# Substitutions in an antibody Fv against a DprA winged helix domain-containing protein

The target was the DprA winged helix domain-containing protein of Acidithiobacillus: MDRLTLQDRDRVIACLRAGPMTVAEISKQLHLSASRINNIILDMERHSQVHALRCVKSIRGHPVNLWALKTIPLEHTQ

The starting Fv, numbered sequentially along each chain, was: VH: EVQLVQSGAEVKKPGESLKISCKGSGYTYTIYFMHWVRQAPGQRLEWMGSILSDTGNPAYNQKFKDRFVFSLDTSVSTAYLQISSLKAEDTAVYYCARQMTINDIYWGQGTTVTVSS VL: DIQMTQSPSSVSASVGDRVTITCSASQGIGKYLNWYQQKPGKAPKLLIYHASYLQSGVPSRFSGSGSGTDFTLTISSLQPEDFATYYCQYNGESLRTFGGGTKLEIK

Here is the predicted structure of the unmutated complex.
Amino acid sequence: MDRLTLQDRDRVIACLRAGPMTVAEISKQLHLSASRINNIILDMERHSQVHALRCVKSIRGHPVNLWALKTIPLEHTQ
Amino acid sequence: EVQLVQSGAEVKKPGESLKISCKGSGYTYTIYFMHWVRQAPGQRLEWMGSILSDTGNPAYNQKFKDRFVFSLDTSVSTAYLQISSLKAEDTAVYYCARQMTINDIYWGQGTTVTVSS
Amino acid sequence: DIQMTQSPSSVSASVGDRVTITCSASQGIGKYLNWYQQKPGKAPKLLIYHASYLQSGVPSRFSGSGSGTDFTLTISSLQPEDFATYYCQYNGESLRTFGGGTKLEIK
Repeated sequence: MDRLTLQDRDRVIACLRAGPMTVAEISKQLHLSASRINNIILDMERHSQVHALRCVKSIRGHPVNLWALKTIPLEHTQ
Repeated sequence: EVQLVQSGAEVKKPGESLKISCKGSGYTYTIYFMHWVRQAPGQRLEWMGSILSDTGNPAYNQKFKDRFVFSLDTSVSTAYLQISSLKAEDTAVYYCARQMTINDIYWGQGTTVTVSS
Repeated sequence: DIQMTQSPSSVSASVGDRVTITCSASQGIGKYLNWYQQKPGKAPKLLIYHASYLQSGVPSRFSGSGSGTDFTLTISSLQPEDFATYYCQYNGESLRTFGGGTKLEIK
């Protein structure tokens, strides 16, 4: 994984720390392609860092995953 | 200590515009969401959307895609909500909220907006 | 879209009572449910996050439980300062939705 991909993975984590998001939502927020976000998410899933919380409908009505961090980030409270 | 201080109350007529500021302090640059939430008199809290500090990209609740513009000036740690073509139904208290994690969230004191003919 | 339904819409109770407020989601939301307290003229205050975790500085008489679609906020011994409106909130980015609120009135 190159340096730019590692930086983008940290940005994806930062978004998901605030709550669950779809690939499309993350893509829009980070100004990165949905393909790039999907690749990062799938890699994170393979390493048990995220999971699909549930399926939701996209803007076009297709089922898409709502992704969440597997562990809530409690270390940043207070 | 994180603090968010919002601009003062506004009294406006229909058709006018306004811009609410939300100035933050007590944090360094990090990736966070600045949320906007409104509450009409006697009504529930209503999430309007957010803006990401990393990119300055807003995400709007579908209900608020028109007439509402979020912006962020990181050089002065200030988020803005601009409302154009004000309507009587825009009468509400508007809150900003800075969120980094599920429970790392701080609220501004609210800005009361009254739109009356 | 996720609908959040709170009940009751209001409750009158006496100091020392145990009060239970419920919140139902129209679809499963895991534990991504927060509880807020709001007093008149004030910003909301986070009480419980991720269904059951107590926010720092919140009294231990407040507790939360639930997962999936059904959630409960409990105040074990009501105090005079607990007069407020309580909101549940689903905190998904595109689906951030508040419940209708439960107004708690002290008899």

None of these binders was made or assayed; all structures and binding effects are predictions.

## Asparagine in place of light Tyr53, arginine in place of light Gly92

This variant ranked lower than the starting design, which remained the template. Light Tyr53 had made no stable contact, and light Gly92 had only grazed target Pro20. Arginine may have been too bulky there, but the variant could not be placed reliably, and neither substitution was tried alone.

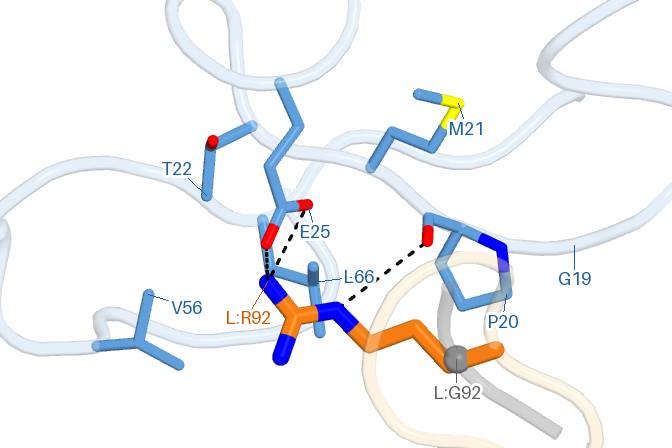
Arginine (orange) in place of light Gly92 (gray), with target residues including Pro20, Met21 and Glu25 in blue. Each close-up shows one of several predicted models, with close polar atoms joined by dashes; only those that persist from model to model count as bonds in the text.

## Glutamine in place of heavy Asn103, methionine in place of light His50

Together, these substitutions were predicted to impair binding and were dropped. Heavy Asn103 had merely brushed target Thr77, whereas light His50 had rested against target Ile72. A flexible methionine might have fitted that surface less well than a flat ring, although the new binding mode was uncertain.

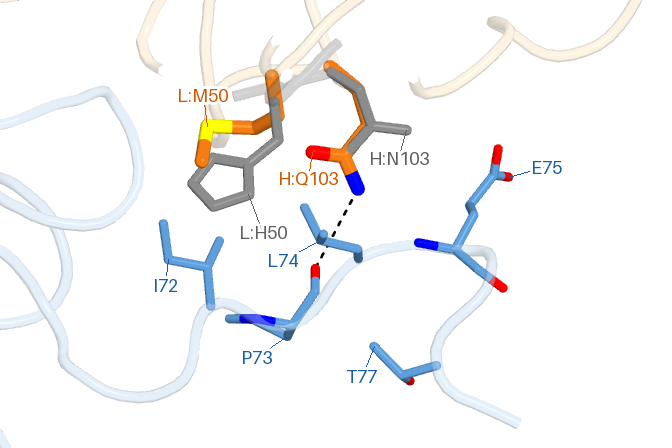
Glutamine in place of heavy Asn103 and methionine in place of light His50, near target Ile72, Pro73 and Thr77.

## Leucine in place of light Tyr49, arginine in place of light Ser56

The variant ranked far lower and was discarded. Light Tyr49, in the framework, and light Ser56, in CDR-L2, had made only glancing contact with target Leu74 and Gln78, respectively. These contacts did not explain so large a decline, and no dependable complex emerged.

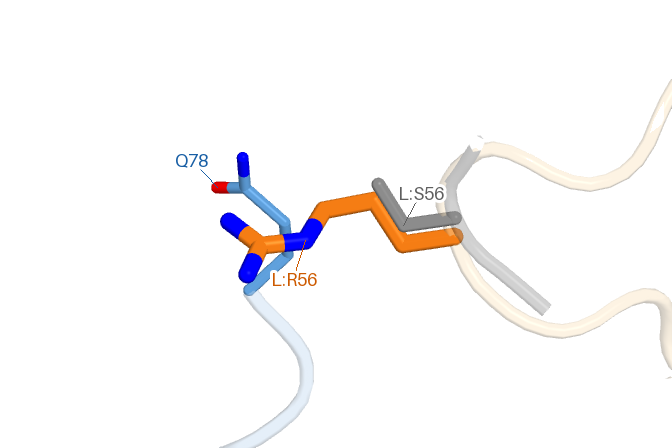
Arginine in place of light Ser56, overlaid on the earlier pose beside target Gln78.

## Valine in place of heavy Phe33, leucine in place of light Arg96

This pair was expected to reduce affinity sharply and was rejected. The ring of heavy Phe33, in CDR-H1, had covered target Cys15, Ala18, Met21 and Gln29, while light Arg96 had hydrogen-bonded to the target Ala18 backbone. Valine was probably too small for that patch, and leucine's side chain could donate no hydrogen bond. The variant's placement was unresolved.

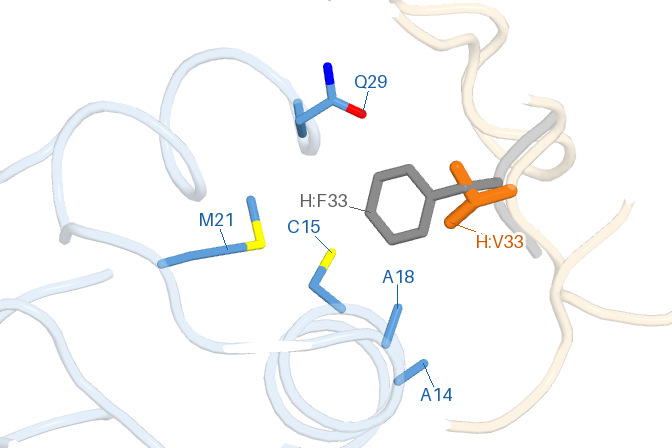
Valine in place of heavy Phe33, overlaid on the earlier pose near target Cys15, Ala18, Met21 and Gln29.

## Tyrosine in place of heavy Ile31, histidine in place of light Ser94

These substitutions were jointly predicted to be harmful, leaving the template unchanged. Heavy Ile31 had lain against target Arg11 and Ala14, and light Ser94 had hydrogen-bonded to target Glu25 through both backbone and side chain. Either ring might have crowded its site, but the predicted complex was too uncertain to tell.

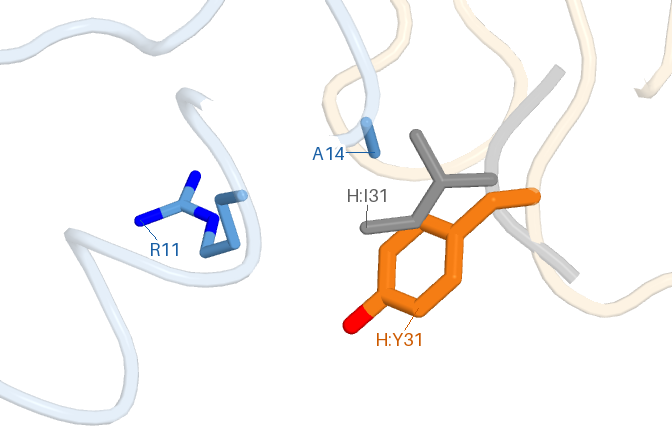
Tyrosine in place of heavy Ile31, overlaid on the earlier pose beside target Arg11 and Ala14.

## Leucine in place of light Arg96

Alone, this substitution ranked lower and was not kept. No reliable pose was found, consistent with CDR-L3 needing its hydrogen bond to the target Ala18 backbone. The decline was smaller than with valine in place of heavy Phe33 as well, suggesting that the phenylalanine made its own contribution.

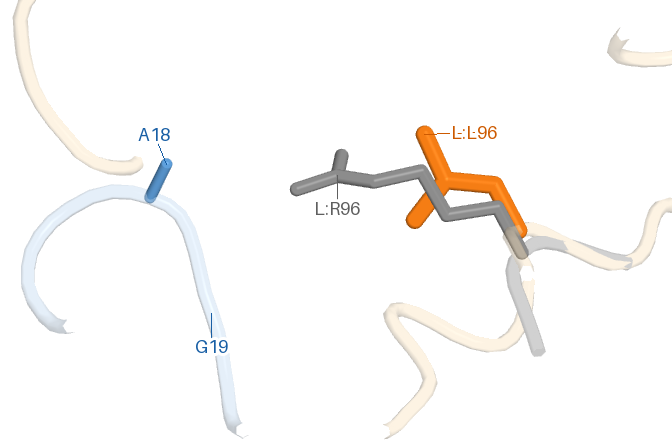
Leucine in place of light Arg96, overlaid on the earlier pose near target Ala18 and Gly19.

## Valine in place of heavy Ile31, glycine in place of light Ser94

The combination was predicted to impair binding and was set aside. Valine shortened the side chain that had met target Arg11 and Ala14, and glycine removed the hydroxyl that had reached target Glu25. With the resulting arrangement in doubt, their effects could not be separated.

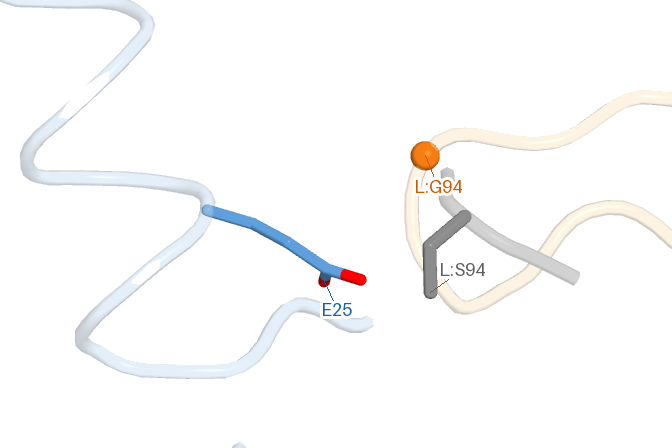
Glycine in place of light Ser94, beside target Glu25.

## Leucine in place of light Tyr53, glycine in place of light Ser94

This variant ranked far higher and became the template. Unlike the tyrosine, light Leu53 reached target Ile72 and Leu74, a plausible hydrophobic match, though only lightly. Light Gly94 gave up the hydrogen bonds to target Glu25, and light Ile2 lost contact with target Arg54. These changes did not account for the size of the gain. Since the preceding variant also carried glycine, its partner substitution evidently mattered.

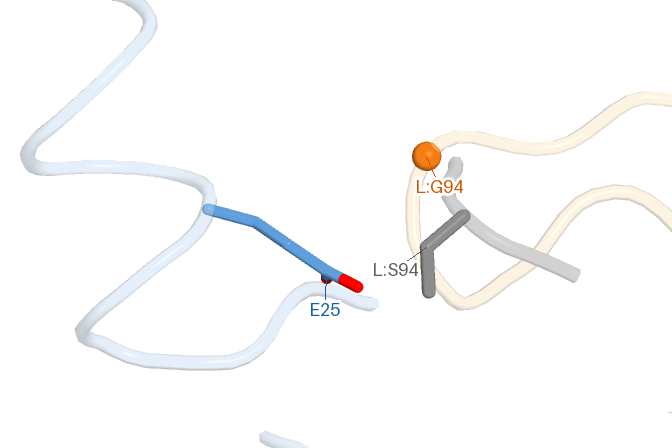
Glycine in place of light Ser94, shown with target Glu25.

## Lysine in place of light Ile29, glutamate in place of light Gly94

Introducing both charges was expected to reduce affinity, so neither was retained. The Fv adopted a different pose, in which light Glu94 met target Gly61 and formed a salt bridge with target Lys57. Light Lys29 lost the isoleucine's faint contacts with target Leu53 and Arg54. Repulsion between the glutamate and target Glu25 may have disfavored the earlier arrangement.

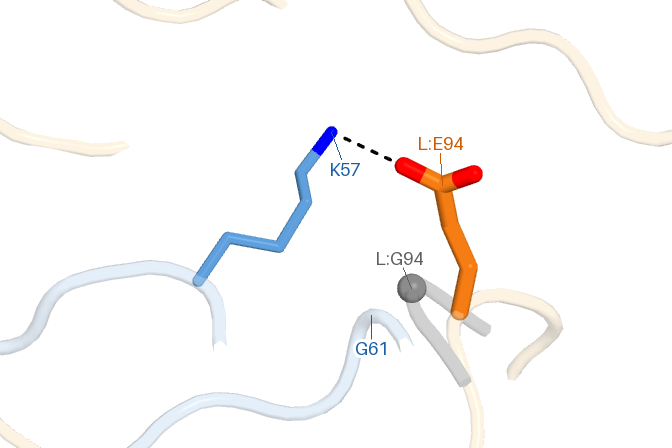
Glutamate in place of light Gly94 near target Lys57 and Gly61, with the old binder overlaid on the new pose.

## Alanine in place of heavy Leu52

This single substitution was predicted to be very harmful and was abandoned. Heavy Leu52, in CDR-H2, had leaned against target Gln29; alanine made no lasting contact, and the pose changed. The leucine's bulk probably helped to seat the loop against that target helix.

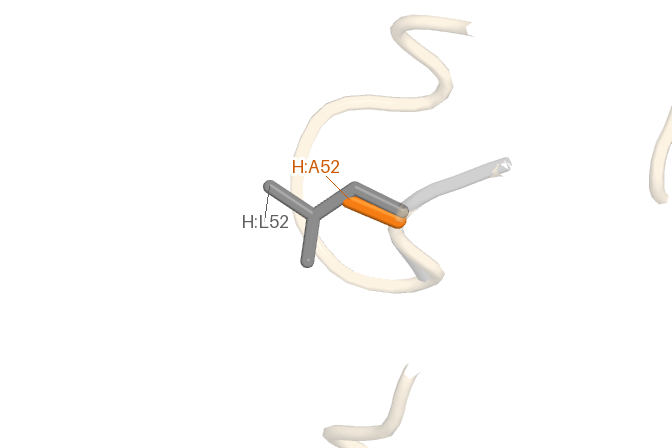
Alanine in place of heavy Leu52, with the old binder overlaid on the new pose and no target residue close enough to draw.

## Threonine in place of light Gly30

Threonine was predicted to improve binding and entered the template. Where glycine had only skimmed target Leu53, the added CDR-L1 side chain nestled against the strand residues Leu53 and Arg54. Heavy Ile102 also gained contact with target Ile72. The extra packing apparently outweighed the loss of light Tyr32's contact with target Ala68 and of hydrogen bonds from light Tyr90 to target Arg54 and light Glu93 to target Pro20.

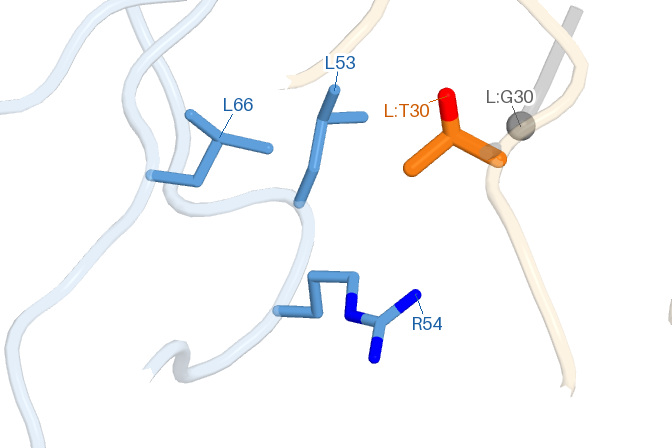
Threonine in place of light Gly30, with target Leu53, Arg54 and Leu66.

## Tryptophan in place of heavy Asn103, tyrosine in place of light Thr30

The two aromatic substitutions were predicted to be harmless but no help, and the template stood. Heavy Trp103 spread across target Pro73, Leu74 and Glu75, a loop the asparagine had scarcely reached. Backbone hydrogen bonds appeared from light Ser56 to target Glu75 and light Glu93 to target Pro20. Light Tyr30, however, kept target Leu53 but lost Arg54, so gains and losses may have cancelled.

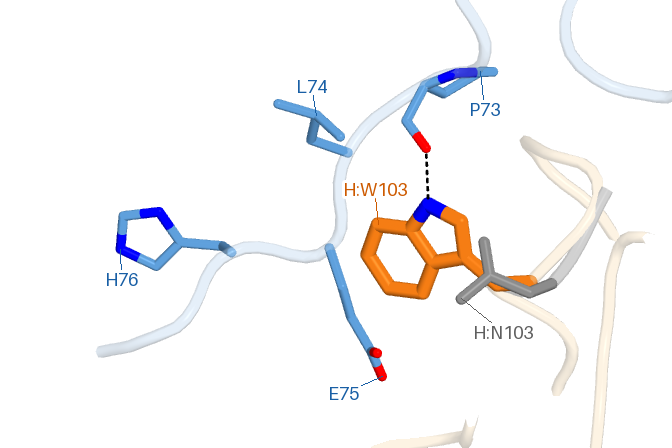
Tryptophan in place of heavy Asn103, with target Pro73, Leu74 and Glu75.

## Aspartate in place of heavy Thr101, serine in place of light Gly94

This pair was expected to enhance affinity and was carried forward as the template. Heavy Asp101, like the threonine, lay against target Arg17, whose charge it could complement, although no salt bridge was modelled. The restored light Ser94 hydrogen-bonded to target Glu25. Heavy Ile102 and Asn103 settled against target Pro73, and heavy Asn57 gained a hydrogen bond to target His31, while heavy Phe33 and light Glu93 lost target Gln29 and Val56, respectively. Neither substitution could be credited alone.

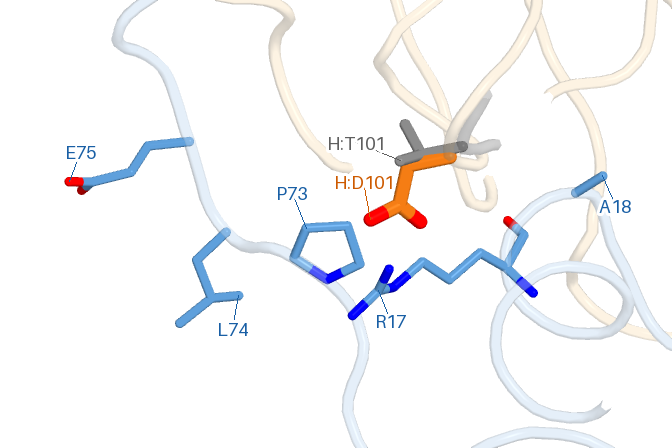
Aspartate in place of heavy Thr101, with target Arg17, Ala18 and Pro73.

## Leucine in place of heavy Thr55

The leucine variant ranked lower and was not adopted. Threonine had hydrogen-bonded to the target Gln29 backbone and touched target Leu30 and His31. Leucine kept Leu30 and reached target Arg11, but lost His31 and the hydrogen bond. Nearby, heavy Asn57 lost its bond to the target Lys28 backbone. New contacts with Gln29 from heavy Phe33 and the Asn57 backbone apparently did not compensate, suggesting that this helix end favored a polar partner.

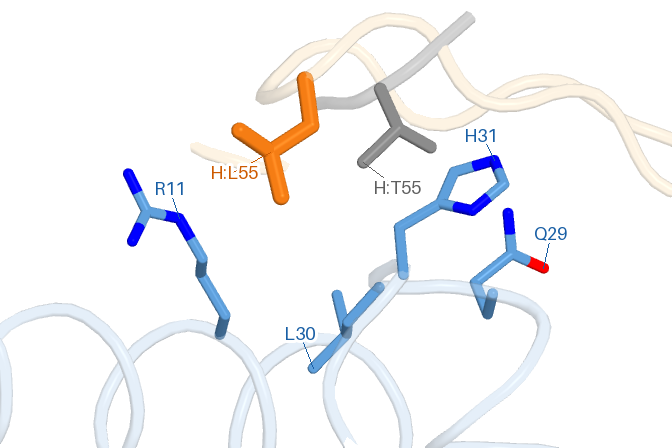
Leucine in place of heavy Thr55, among target Arg11, Gln29, Leu30 and His31.

## Glutamate in place of heavy Ile102, methionine in place of light Arg96

These substitutions were predicted to impair binding severely and were rejected. Heavy Ile102 had shared a backbone hydrogen bond with target Arg17 and sat against target Ile72 and Pro73, a nonpolar surface probably unsuited to a carboxylate. Methionine, like leucine earlier, could not replace light Arg96's bond to target Ala18. No trustworthy complex was obtained.

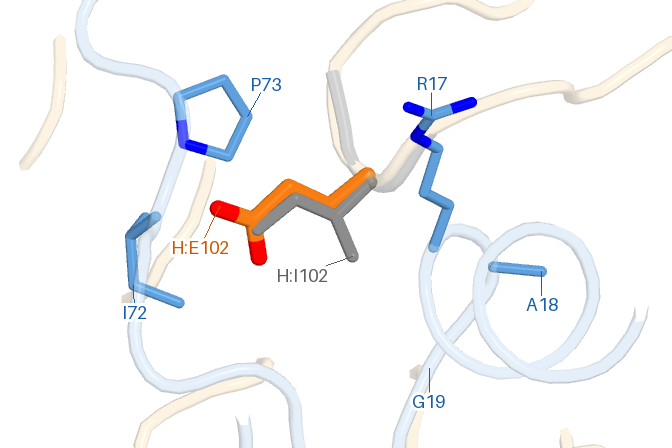
Glutamate in place of heavy Ile102, overlaid on the earlier pose near target Arg17, Ile72 and Pro73.

## Glycine in place of heavy Asn57, arginine in place of light Tyr49

The variant ranked far lower, and the template was retained. Heavy Asn57 had hydrogen-bonded to target His31 and the Lys28 and Gln29 backbone; glycine bonded only to Gln29. Light Tyr49 had rested on target Pro73 and bonded to the backbone from Pro73 to Glu75; arginine kept only the Leu74 bond. Heavy Gln99 also lost its bond to target Ala18. Despite some new contacts elsewhere, thinning these polar networks probably drove the decline.

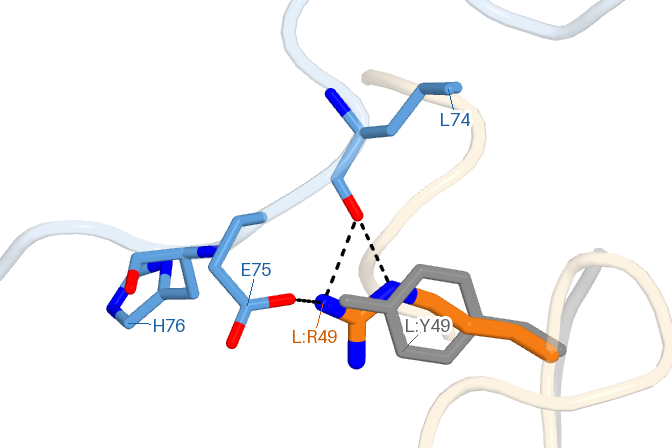
Arginine in place of light Tyr49 near target Leu74, Glu75 and His76, with the old binder overlaid on the new pose.

## The resulting design and the target's preferences

The best design ranked far higher than the start and had a confidently predicted interface. It carried leucine in place of light Tyr53, threonine in place of light Gly30 and aspartate in place of heavy Thr101, with light Ser94 restored.

Its sequence was: VH: EVQLVQSGAEVKKPGESLKISCKGSGYTYTIYFMHWVRQAPGQRLEWMGSILSDTGNPAYNQKFKDRFVFSLDTSVSTAYLQISSLKAEDTAVYYCARQMDINDIYWGQGTTVTVSS VL: DIQMTQSPSSVSASVGDRVTITCSASQGITKYLNWYQQKPGKAPKLLIYHASLLQSGVPSRFSGSGSGTDFTLTISSLQPEDFATYYCQYNGESLRTFGGGTKLEIK

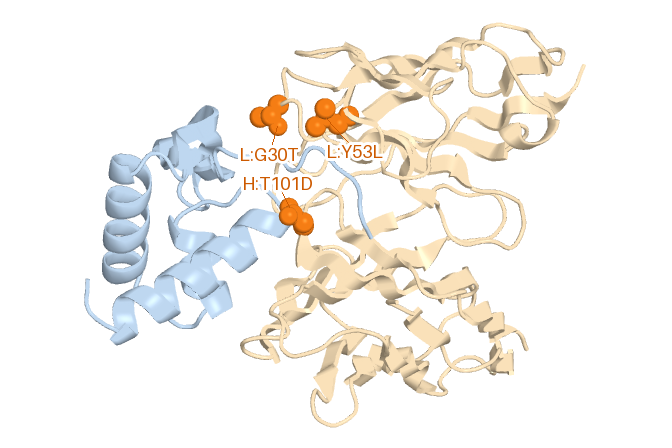
The final complex, with the target pale blue, the binder pale orange and side chains differing from the start as orange spheres.

The predictions favored hydrogen-bond donors facing the target's backbone: light Arg96 at Ala18, heavy Thr55 and Asn57 around Lys28 and Gln29, and light Tyr49 along Pro73 to Glu75. They also favored nonpolar bulk from heavy Leu52 at target Gln29, heavy Phe33 at target Cys15 and Ala18, and heavy Ile102 at target Ile72 and Pro73. Light Thr30 suited target Leu53 and Arg54. The support was most direct for light Arg96 and Thr30 and heavy Leu52 and Thr55, which were examined singly.

More tentatively, the predictions favored an aliphatic light Leu53 beside target Leu74, isoleucine at heavy position 31, acidic heavy Asp54 and Asp101 by target Arg11 and Arg17, and a small light residue 94 near target Glu25. They argued against shrinking the nonpolar anchors, exchanging the hydrogen-bond donors for hydrophobic side chains, or placing charge against nonpolar or like-charged target surfaces.